# Editing an antibody Fv against an Actinomycetes thioesterase domain-containing protein

The target is a thioesterase domain-containing protein from Actinomycetes, possibly a single domain of it.

Target sequence: MWADDRASRDLGMEATTVEVDHAVVRMTVTDSMVNGHAIAHGGFIFTLADSAFALACNSRGQLTVAAGADVAFVTSARLGDVLVADARQRTTYGRSGITDVTVTRESDGAVVAEFRGRSRSLPPR

Starting Fv, numbered sequentially along each chain: VH: EVQLVQSGAEVKKPGSSVKVSCKASGGAFNLYAFSWVRQAPGQGLEWMGGIIYLYGTTNYAQKFQGRVTITADESTSTAYMELSSLRSEDTAVYYCARSLLLFGPSDFQSWGQGTLVTVSS VL: NFMLTQPHSVSESPGKTVTISCTRSSGSIGRYSAYWYQQRPGSAPTTVIYRDNKRASGVPDRFSGSIDSSSNSASLTISGLKTEDEADYYCQSYDSSLNAVVFGGGTKLTVL

The two are predicted to dock like this:
């Protein structure tokens, strides 16, 4: 809970926007993230999108967890690419929410992935 | 600093209490943890405790347990630190610091300007 | 419980390189992130290095952070010293047994 998050440290993510319903997180593709063809494993792209999703859906003050997500990988990312995940919470209904995340390559704006997260808020404490 | 603005300096008598505020402007308040760090004249930085409002949890340094209370008010985007039973040794500058929860509560990204609390008779 | 030990002071001439050490008394320094803060007299601390070796926004390339597992220490290295670097420097780490943030005692850097 108060513990340092070693996973976040190892991935090198940086948040550049942290607003209600809107978060932007950046990550550089490193050697540890790529396969033998210098192409990033989709799991790291998913983790980036999920982190931005978590910020956006928790931004309204209720502790909120992921209930499910879909991702489409549109363009490959390569070693050295800077990926930008732009998460926007689209709607909430009861304790549920829908947040879209578009992951782009910073250098040329190419869409790397499209992600839709479904969230569920927990009861207030 | 522009992002965290603390309340003004205070002069207090021994045995009294002080409550320092830290108003956050910018960023979604609920996504951050807030810590309080003090610095006595000529001394180093000393962590007092912190709050994660979203989780409803607080943690205090052992030295201050029983004397410190840290709270937050989401509607005003303000964190508070109250220190009771003040002594001359509590004379210090009190800082708030903010961490994004994604990276953990010890990843201080920004600091308030500091609040001087002087305890004298 | 652990302590972070820093030298009380260091000094060096402009243009030279200085390294400030931060030794952890128990538990591995590499298990938790290390942080470095700069504080000028009368000012709030500002972050210069976060997550071991990353420079905060606006911090010059001549500042770098590193971890040495063999000495169980973190280090802040400042090359090409400038008079504006004269300040107090604090390292920070985490105490998992107490769920608490721990600062080193601070190092006064003098640029002569």
């Amino acid at each position: 809970m108060w513990a340092d998050d070693r996973a976040s440290r190892d991935l090198g993510m940086e948040a550049t926007t942290v607003e209600v319903d809107h978060a932007v997180v950046r990550m550089t593709v490193t050697d540890s993230m790529v396969n033998g063809h210098a192409i990033a494993h989709g799991g790291f792209i998913f983790t980036l999108a999920d982190s931005a999703f978590a910020l956006a859906c928790n931004s309204r003050g209720q502790l909120t967890v992921a209930a499910g997500a879909d991702v489409a990988f549109v363009t490959s990312a390569r070693l050295g690419d800077v990926l930008v995940a732009d998460a926007r919470q689209r709607t909430t209904y009861g304790r549920s929410g829908i947040t879209d995340v578009t992951v782009t390559r910073e250098s040329d704006g190419a869409v790397v992935a499209e992600f839709r997260g479904r969230s569920r808020s927990l009861p207030p404490r | 600093e522009v992002q965290l603005v603390q309340s003004g300096a205070e002069v207090k008598k021994p045995g009294s209490s002080v409550k320092v505020s830290c108003k956050a402007s910018g960023g979604a308040f609920n996504l951050y943890a807030f810590s309080w760090v003090r610095q006595a004249p000529g001394q180093g930085l000393e962590w007092m405790g912190g709050i994660i409002y979203l989780y409803g949890t607080t943690n205090y340094a052992q030295k201050f347990q029983g004397r410190v209370t840290i709270t937050a008010d989401e509607s005003t985007s303000t964190a508070y630190m109250e220190l009771s039973s003040l002594r001359s040794e509590d004379t210090a500058v009190y800082y708030c610091a903010r961490s994004l929860l994604l990276f953990g509560p010890s990843d201080f990204q920004s600091w308030g300007q500091g609040t001087l609390v002087t305890v004298s008779s | 419980n652990f302590m972070l030990t820093q030298p009380h002071s260091v000094s060096e001439s402009p243009g030279k390189t200085v390294t400030i050490s931060c030794t952890r008394s128990s538990g591995s320094i590499g298990r938790y992130s290390a942080y470095w803060y700069q504080q000028r007299p009368g000012s709030a601390p500002t972050t210069v290095i976060y997550r071991d070796n990353k420079r905060a926004s606006g911090v010059p390339d001549r500042f770098s952070g590193s971890i040495d597992s063999s000495s169980n220490s973190a280090s802040l290295t400042i090359s090409g010293l400038k008079t504006e670097d004269e300040a107090d420097y604090y390292c920070q780490s985490y105490d998992s047994s107490l769920n608490a943030v721990v600062f080193g005692g601070g190092t006064k850097l003098t640029v002569l």

All structures and binding changes here come from computer prediction, and none is measured in the lab.

## VH P105Y

With VH P105Y, computed binding falls far below that of the starting design, our initial reference. VH Pro105, in CDR-H3, rests against target Trp2, whereas tyrosine finds no stable partner. VH Asn59 and VL Tyr94 also lose their packing against Trp2, suggesting that the larger ring disturbs the whole cluster.

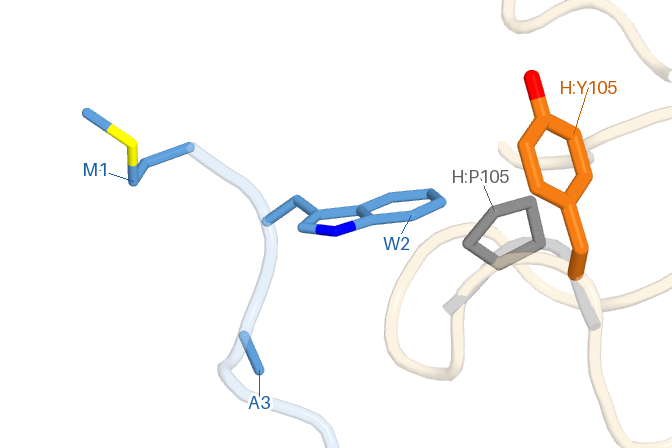
VH P105Y near target Met1, Trp2 and Ala3, with the old side chain gray, the new one orange and target residues blue. Here and below, any dashes link polar atoms that lie close in one sampled model; only those that persist from model to model count as bonds in the text.

## VH Y32A, G50R and I51N

This mutant is much less likely to bind, by the model. Alanine at VH 32 gives up the tyrosine's contact with target Val18, and VH positions 50 and 51 no longer graze target Trp2. The pose also shifts, so the edits' individual effects are unclear.

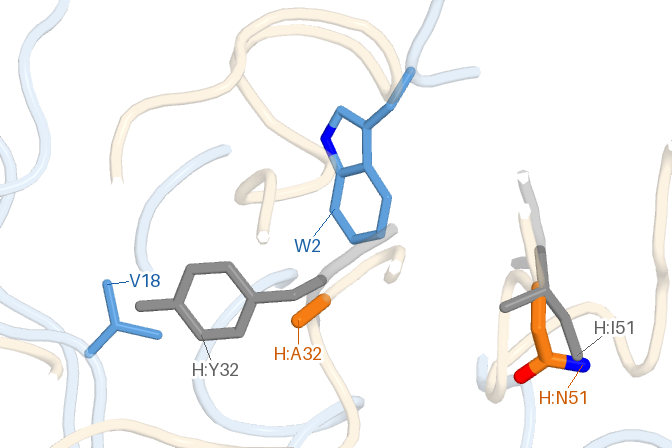
VH Y32A and I51N with target Trp2 and Val18.

## VH N30R, Y55F and P105Y

Predicted binding is sharply reduced, and the model cannot place the Fv reliably. In the reference, VH Asn30 meets target Gly61, and VH Tyr55 lies against target Met1 and Leu63. P105Y, already damaging alone, could account for the drop without the other two.

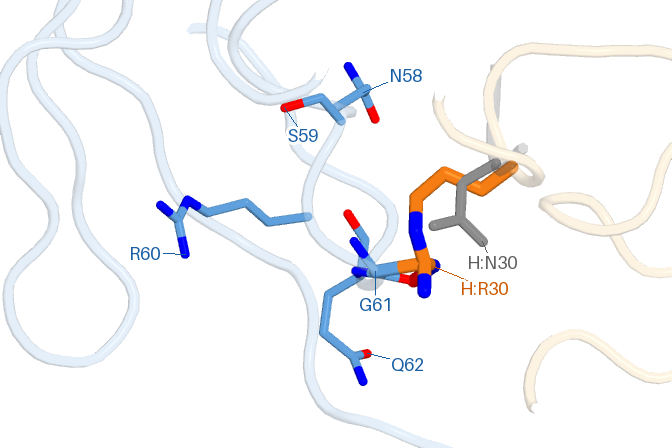
VH N30R beside target Asn58 through Gln62.

## VH L102G and P105Y, VL D52N

This combination badly underperforms in silico and yields no dependable pose. Glycine removes the VH Leu102 side chain that touches target Ser51 and Leu55, while asparagine removes the charge that pairs VL Asp52 with target Arg9. Again, P105Y obscures what either costs.

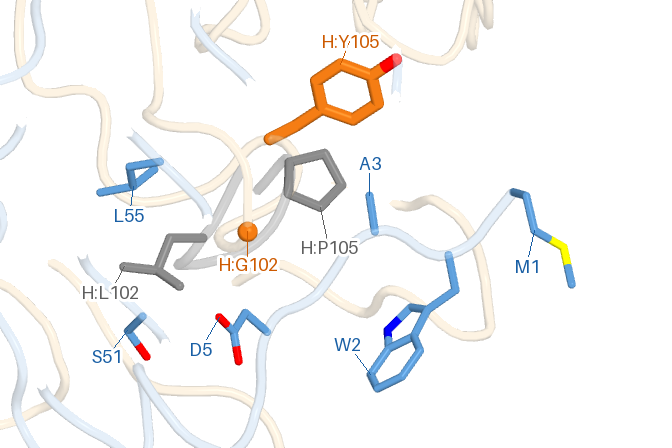
VH L102G and P105Y with target Trp2, Ser51 and Leu55.

## VH Y55S and N59Y, VL D52E

Computed binding goes up, and this mutant becomes the reference, carrying all three edits forward. Oddly, each edited position loses contact. VH Ser55 only skims target Leu63 and Arg125, where tyrosine lay against Met1 and Leu63. VH 59 trades packing against target Trp2 for a faint touch on Ala3, and VL Glu52 drops the salt bridge to target Arg9.

Elsewhere, VH Leu101 and Leu102 pick up target Trp2 as VH Ile52 and Pro105 release it, and VH Leu102 also reaches target Ser8. Better CDR-H3 packing may explain the gain, but no single edit can take the credit.

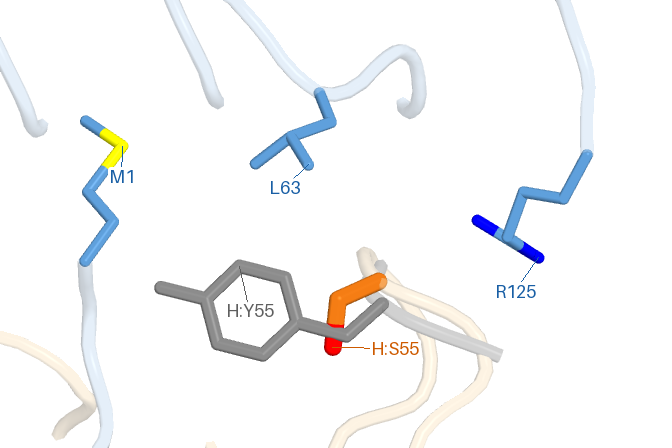
VH Y55S with target Met1, Leu63 and Arg125.

## VH L31I

VH L31I is predicted to be severely damaging. VH Leu31, in CDR-H1, nestles among target Val18 on a strand and Leu55, Asn58 and Ser59 on a helix. Isoleucine keeps only Val18 and Asn58. It is similarly hydrophobic but branches closer to the backbone, so this site probably selects for shape.

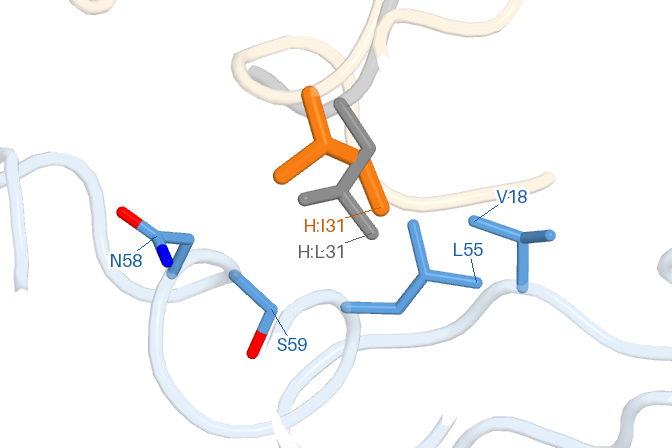
VH L31I among target Val18, Leu55, Asn58 and Ser59.

## VH L102E

Computed binding plunges with VH L102E, leaving no trustworthy pose. In the reference, this CDR-H3 leucine contacts target Trp2, Ser8, Ser51 and Leu55. A carboxylate there would probably have to shed water with no positive partner to compensate.

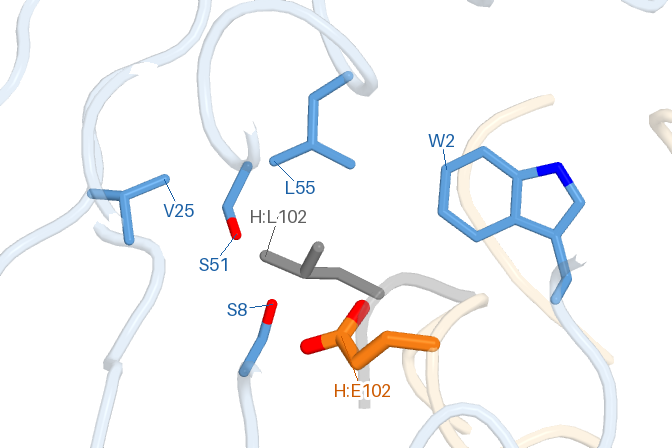
VH L102E, laid onto the reference pose, with target Trp2, Ser8, Ser51 and Leu55.

## VH A28L, G56Q and F103K

By the model, this mutant is far less likely to bind, and its placement is uncertain. VH Phe103 normally spreads across target Ser8, Arg9 and Met13 through Ala15, a surface lysine may cover poorly. Leucine could also crowd the backbone hydrogen bond between VH Ala28 and target Val18. VH Gly56 only brushes target Arg125.

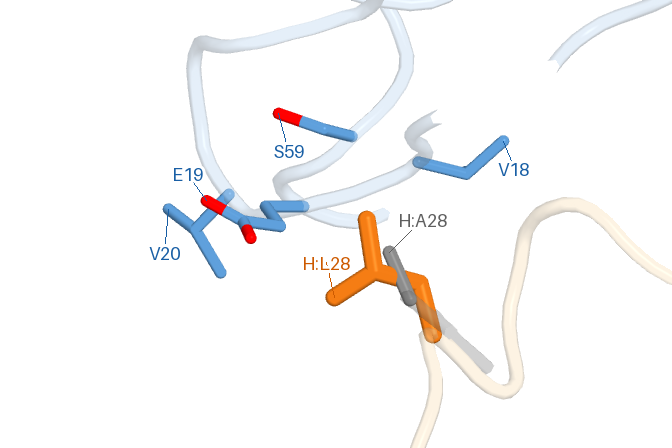
VH A28L near target Val18, Glu19, Val20 and Ser59.

## VH L54E and S55Y, VL N99E

Predicted binding is greatly reduced. VH Leu54, in CDR-H2, fits against target Asn58 and the Gly61 to Leu63 loop. Glutamate hydrogen-bonds to the target Leu63 backbone but packs against that residue alone. The restored VH Tyr55 reaches target Trp2 and Leu63, while VL Glu99 has no lasting contact. VH Ala28 also loses its backbone bond to target Val18, so the new contacts apparently fail to repay the losses.

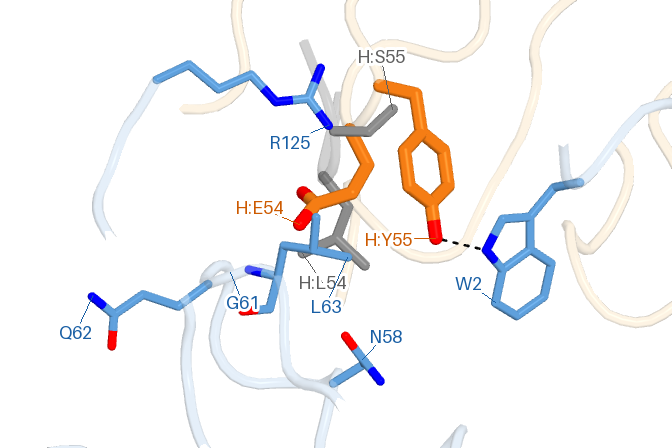
VH L54E and S55Y with target Trp2, Asn58, Leu63 and Arg125.

## VH Y53H, VL R51G and S96D

These edits are predicted to be highly damaging, and no clear pose emerges. A likely cause is losing VL Arg51, which forms a salt bridge with target Glu14, bonds to the Met13 backbone and leans on Arg9. By comparison, VH Tyr53 bonds to target Arg125 through its own backbone, and VL Ser96 hardly reaches target Asp4.

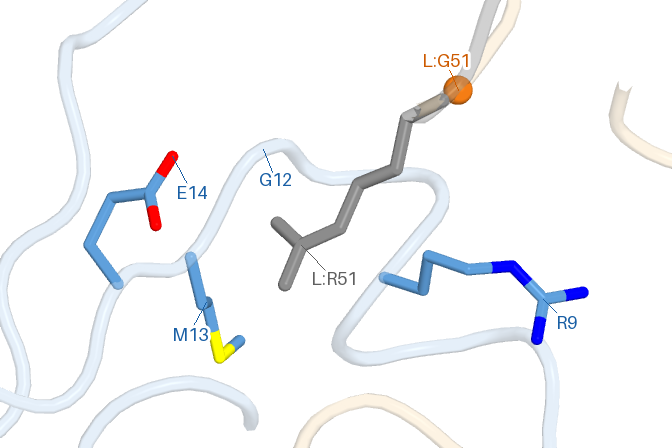
VL R51G, laid onto the reference pose, with target Arg9, Met13 and Glu14.

## VH L54W

VH L54W underperforms in silico by a wide margin. Tryptophan touches target Trp2 and Leu63 but abandons Asn58, Gly61 and Gln62. VH Ala28 and Leu31 also lose their hold on target Val18. The indole seems too bulky for the leucine's niche, with effects that spread to CDR-H1.

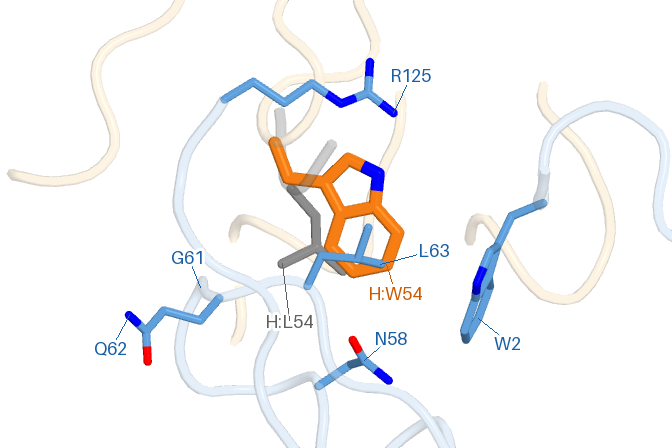
VH L54W with target Trp2, Asn58 and Gly61 through Leu63.

## VH L31I, S55F and L102I

Computed binding goes down steeply, with no reliable complex to inspect. L31I may be enough to explain it. That leaves open whether VH Ile102 could preserve the packing around target Ser51 and Leu55, or whether phenylalanine suits the lightly engaged VH 55.

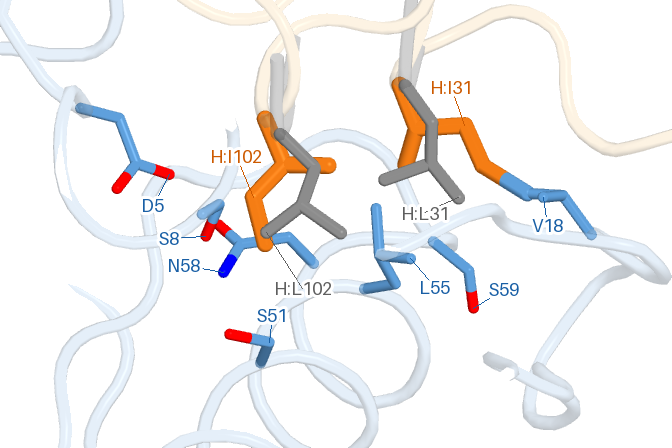
VH L102I and L31I with target Ser8, Val18, Ser51 and Leu55.

## VH L54F, VL Y35E and S96M

The model finds this mutant much less likely to bind and cannot settle on a pose. Phenylalanine may fit the target's Gly61 to Leu63 loop poorly, as tryptophan seems to. VL Tyr35 and Ser96 only graze target Arg9 and Asp4, respectively, though their edits could still contribute.

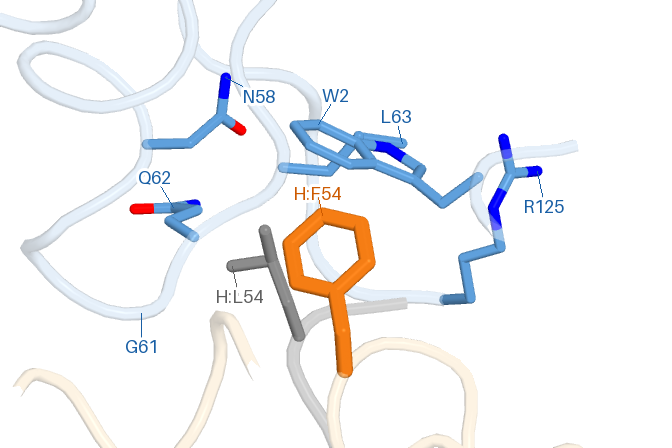
VH L54F beside target Asn58 and Gly61 through Leu63.

## VH L100Y, VL Y50S and R51L

Predicted binding is drastically reduced, and the pose is unresolved. VL Tyr50, a framework residue, and VL Arg51 hold target Glu14 by a hydrogen bond and a salt bridge. Serine is probably too short for the first, and leucine cannot make the second. Tyrosine may also crowd the spot where VH Leu100 meets target Val18 and Leu55.

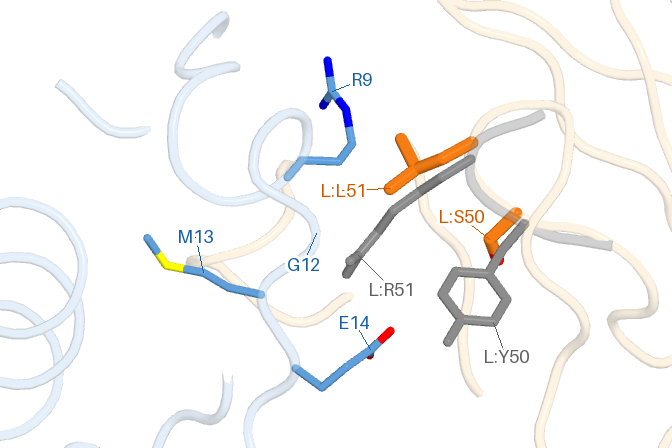
VL R51L and Y50S, laid onto the reference pose, with target Arg9, Met13 and Glu14.

## VH S55D and G104Q, VL Y94K

This mutant heavily underperforms the reference in silico and has no convincing pose. All three original residues touch the target only lightly, so lost contacts do not explain the result. VH Gly104, near target Trp2 and Arg9, might permit a loop shape that glutamine disfavors.

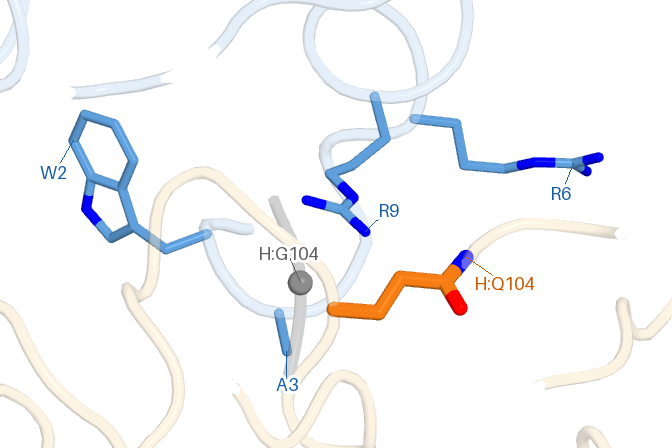
VH G104Q with target Trp2, Ala3, Arg6 and Arg9.

## VH L54H, VL R31Y and Y94F

Together these edits are predicted to be very damaging. VH His54 keeps most of the leucine's contacts and hydrogen-bonds to target Asn58, but loses Gly61. VL Tyr31 stays against target Arg6, shedding both a like-charge encounter and a backbone hydrogen bond. VL Phe94 loses a marginal contact with target Asp4. Such modest changes do not readily explain so large a drop.

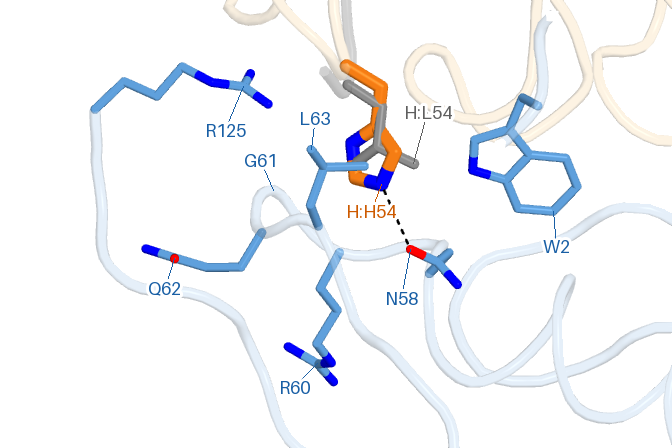
VH L54H with target Asn58, Gly61, Gln62 and Leu63.

## VL G30P

Predicted binding is improved by VL G30P, and the edit is kept. Both glycine and proline merely skim target Arg6. Next door, VL Arg31 loses its backbone bond to that arginine along with the close approach of their positive charges, and VL Tyr32 gains contact with target Asp10. Proline restricts the backbone, so it may help by holding CDR-L1 in a more suitable shape.

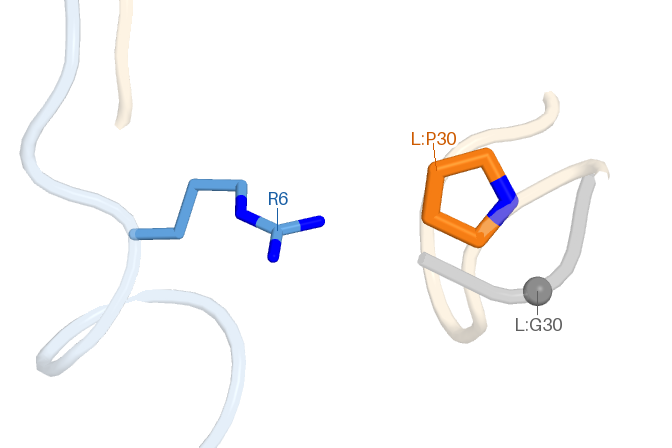
VL G30P near target Arg6.

## What this target wants from a binder

The best design by prediction carries VH Y55S and N59Y with VL G30P and D52E: VH: EVQLVQSGAEVKKPGSSVKVSCKASGGAFNLYAFSWVRQAPGQGLEWMGGIIYLSGTTYYAQKFQGRVTITADESTSTAYMELSSLRSEDTAVYYCARSLLLFGPSDFQSWGQGTLVTVSS VL: NFMLTQPHSVSESPGKTVTISCTRSSGSIPRYSAYWYQQRPGSAPTTVIYRENKRASGVPDRFSGSIDSSSNSASLTISGLKTEDEADYYCQSYDSSLNAVVFGGGTKLTVL

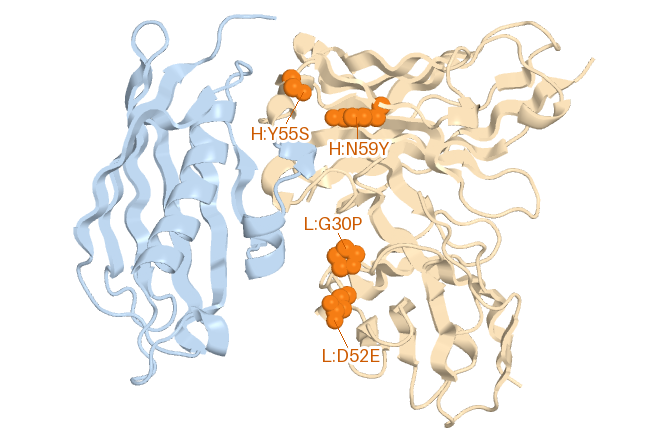
The final complex, with the target pale blue, the binder pale orange and side chains that differ from the start as orange spheres.

The predictions favor a hydrophobic VH surface of closely fitted shape. VH Leu31 and Leu100 cover target Val18 and Leu55, with VH Tyr32 also on Val18. VH Leu102 meets target Ser8, Ser51 and Leu55, and VH Leu54 fits the target's Gly61 to Leu63 loop. Single edits support leucine at VH 31, 54 and 102. Contacts and combined edits suggest, less firmly, keeping an aromatic ring at VH 103 and the VL Tyr50 and Arg51 pair on target Glu14.

The model disfavors isoleucine at VH 31, tryptophan at VH 54, glutamate at VH 102 and tyrosine at VH 105. Every other replacement tried at VH 54 also accompanies a large predicted loss. The computed gains come from the margins of the interface, through proline at VL 30 and the joint edits at VH 55, VH 59 and VL 52, so the predictions favor preserving the central side chains and adjusting the loop positions around them.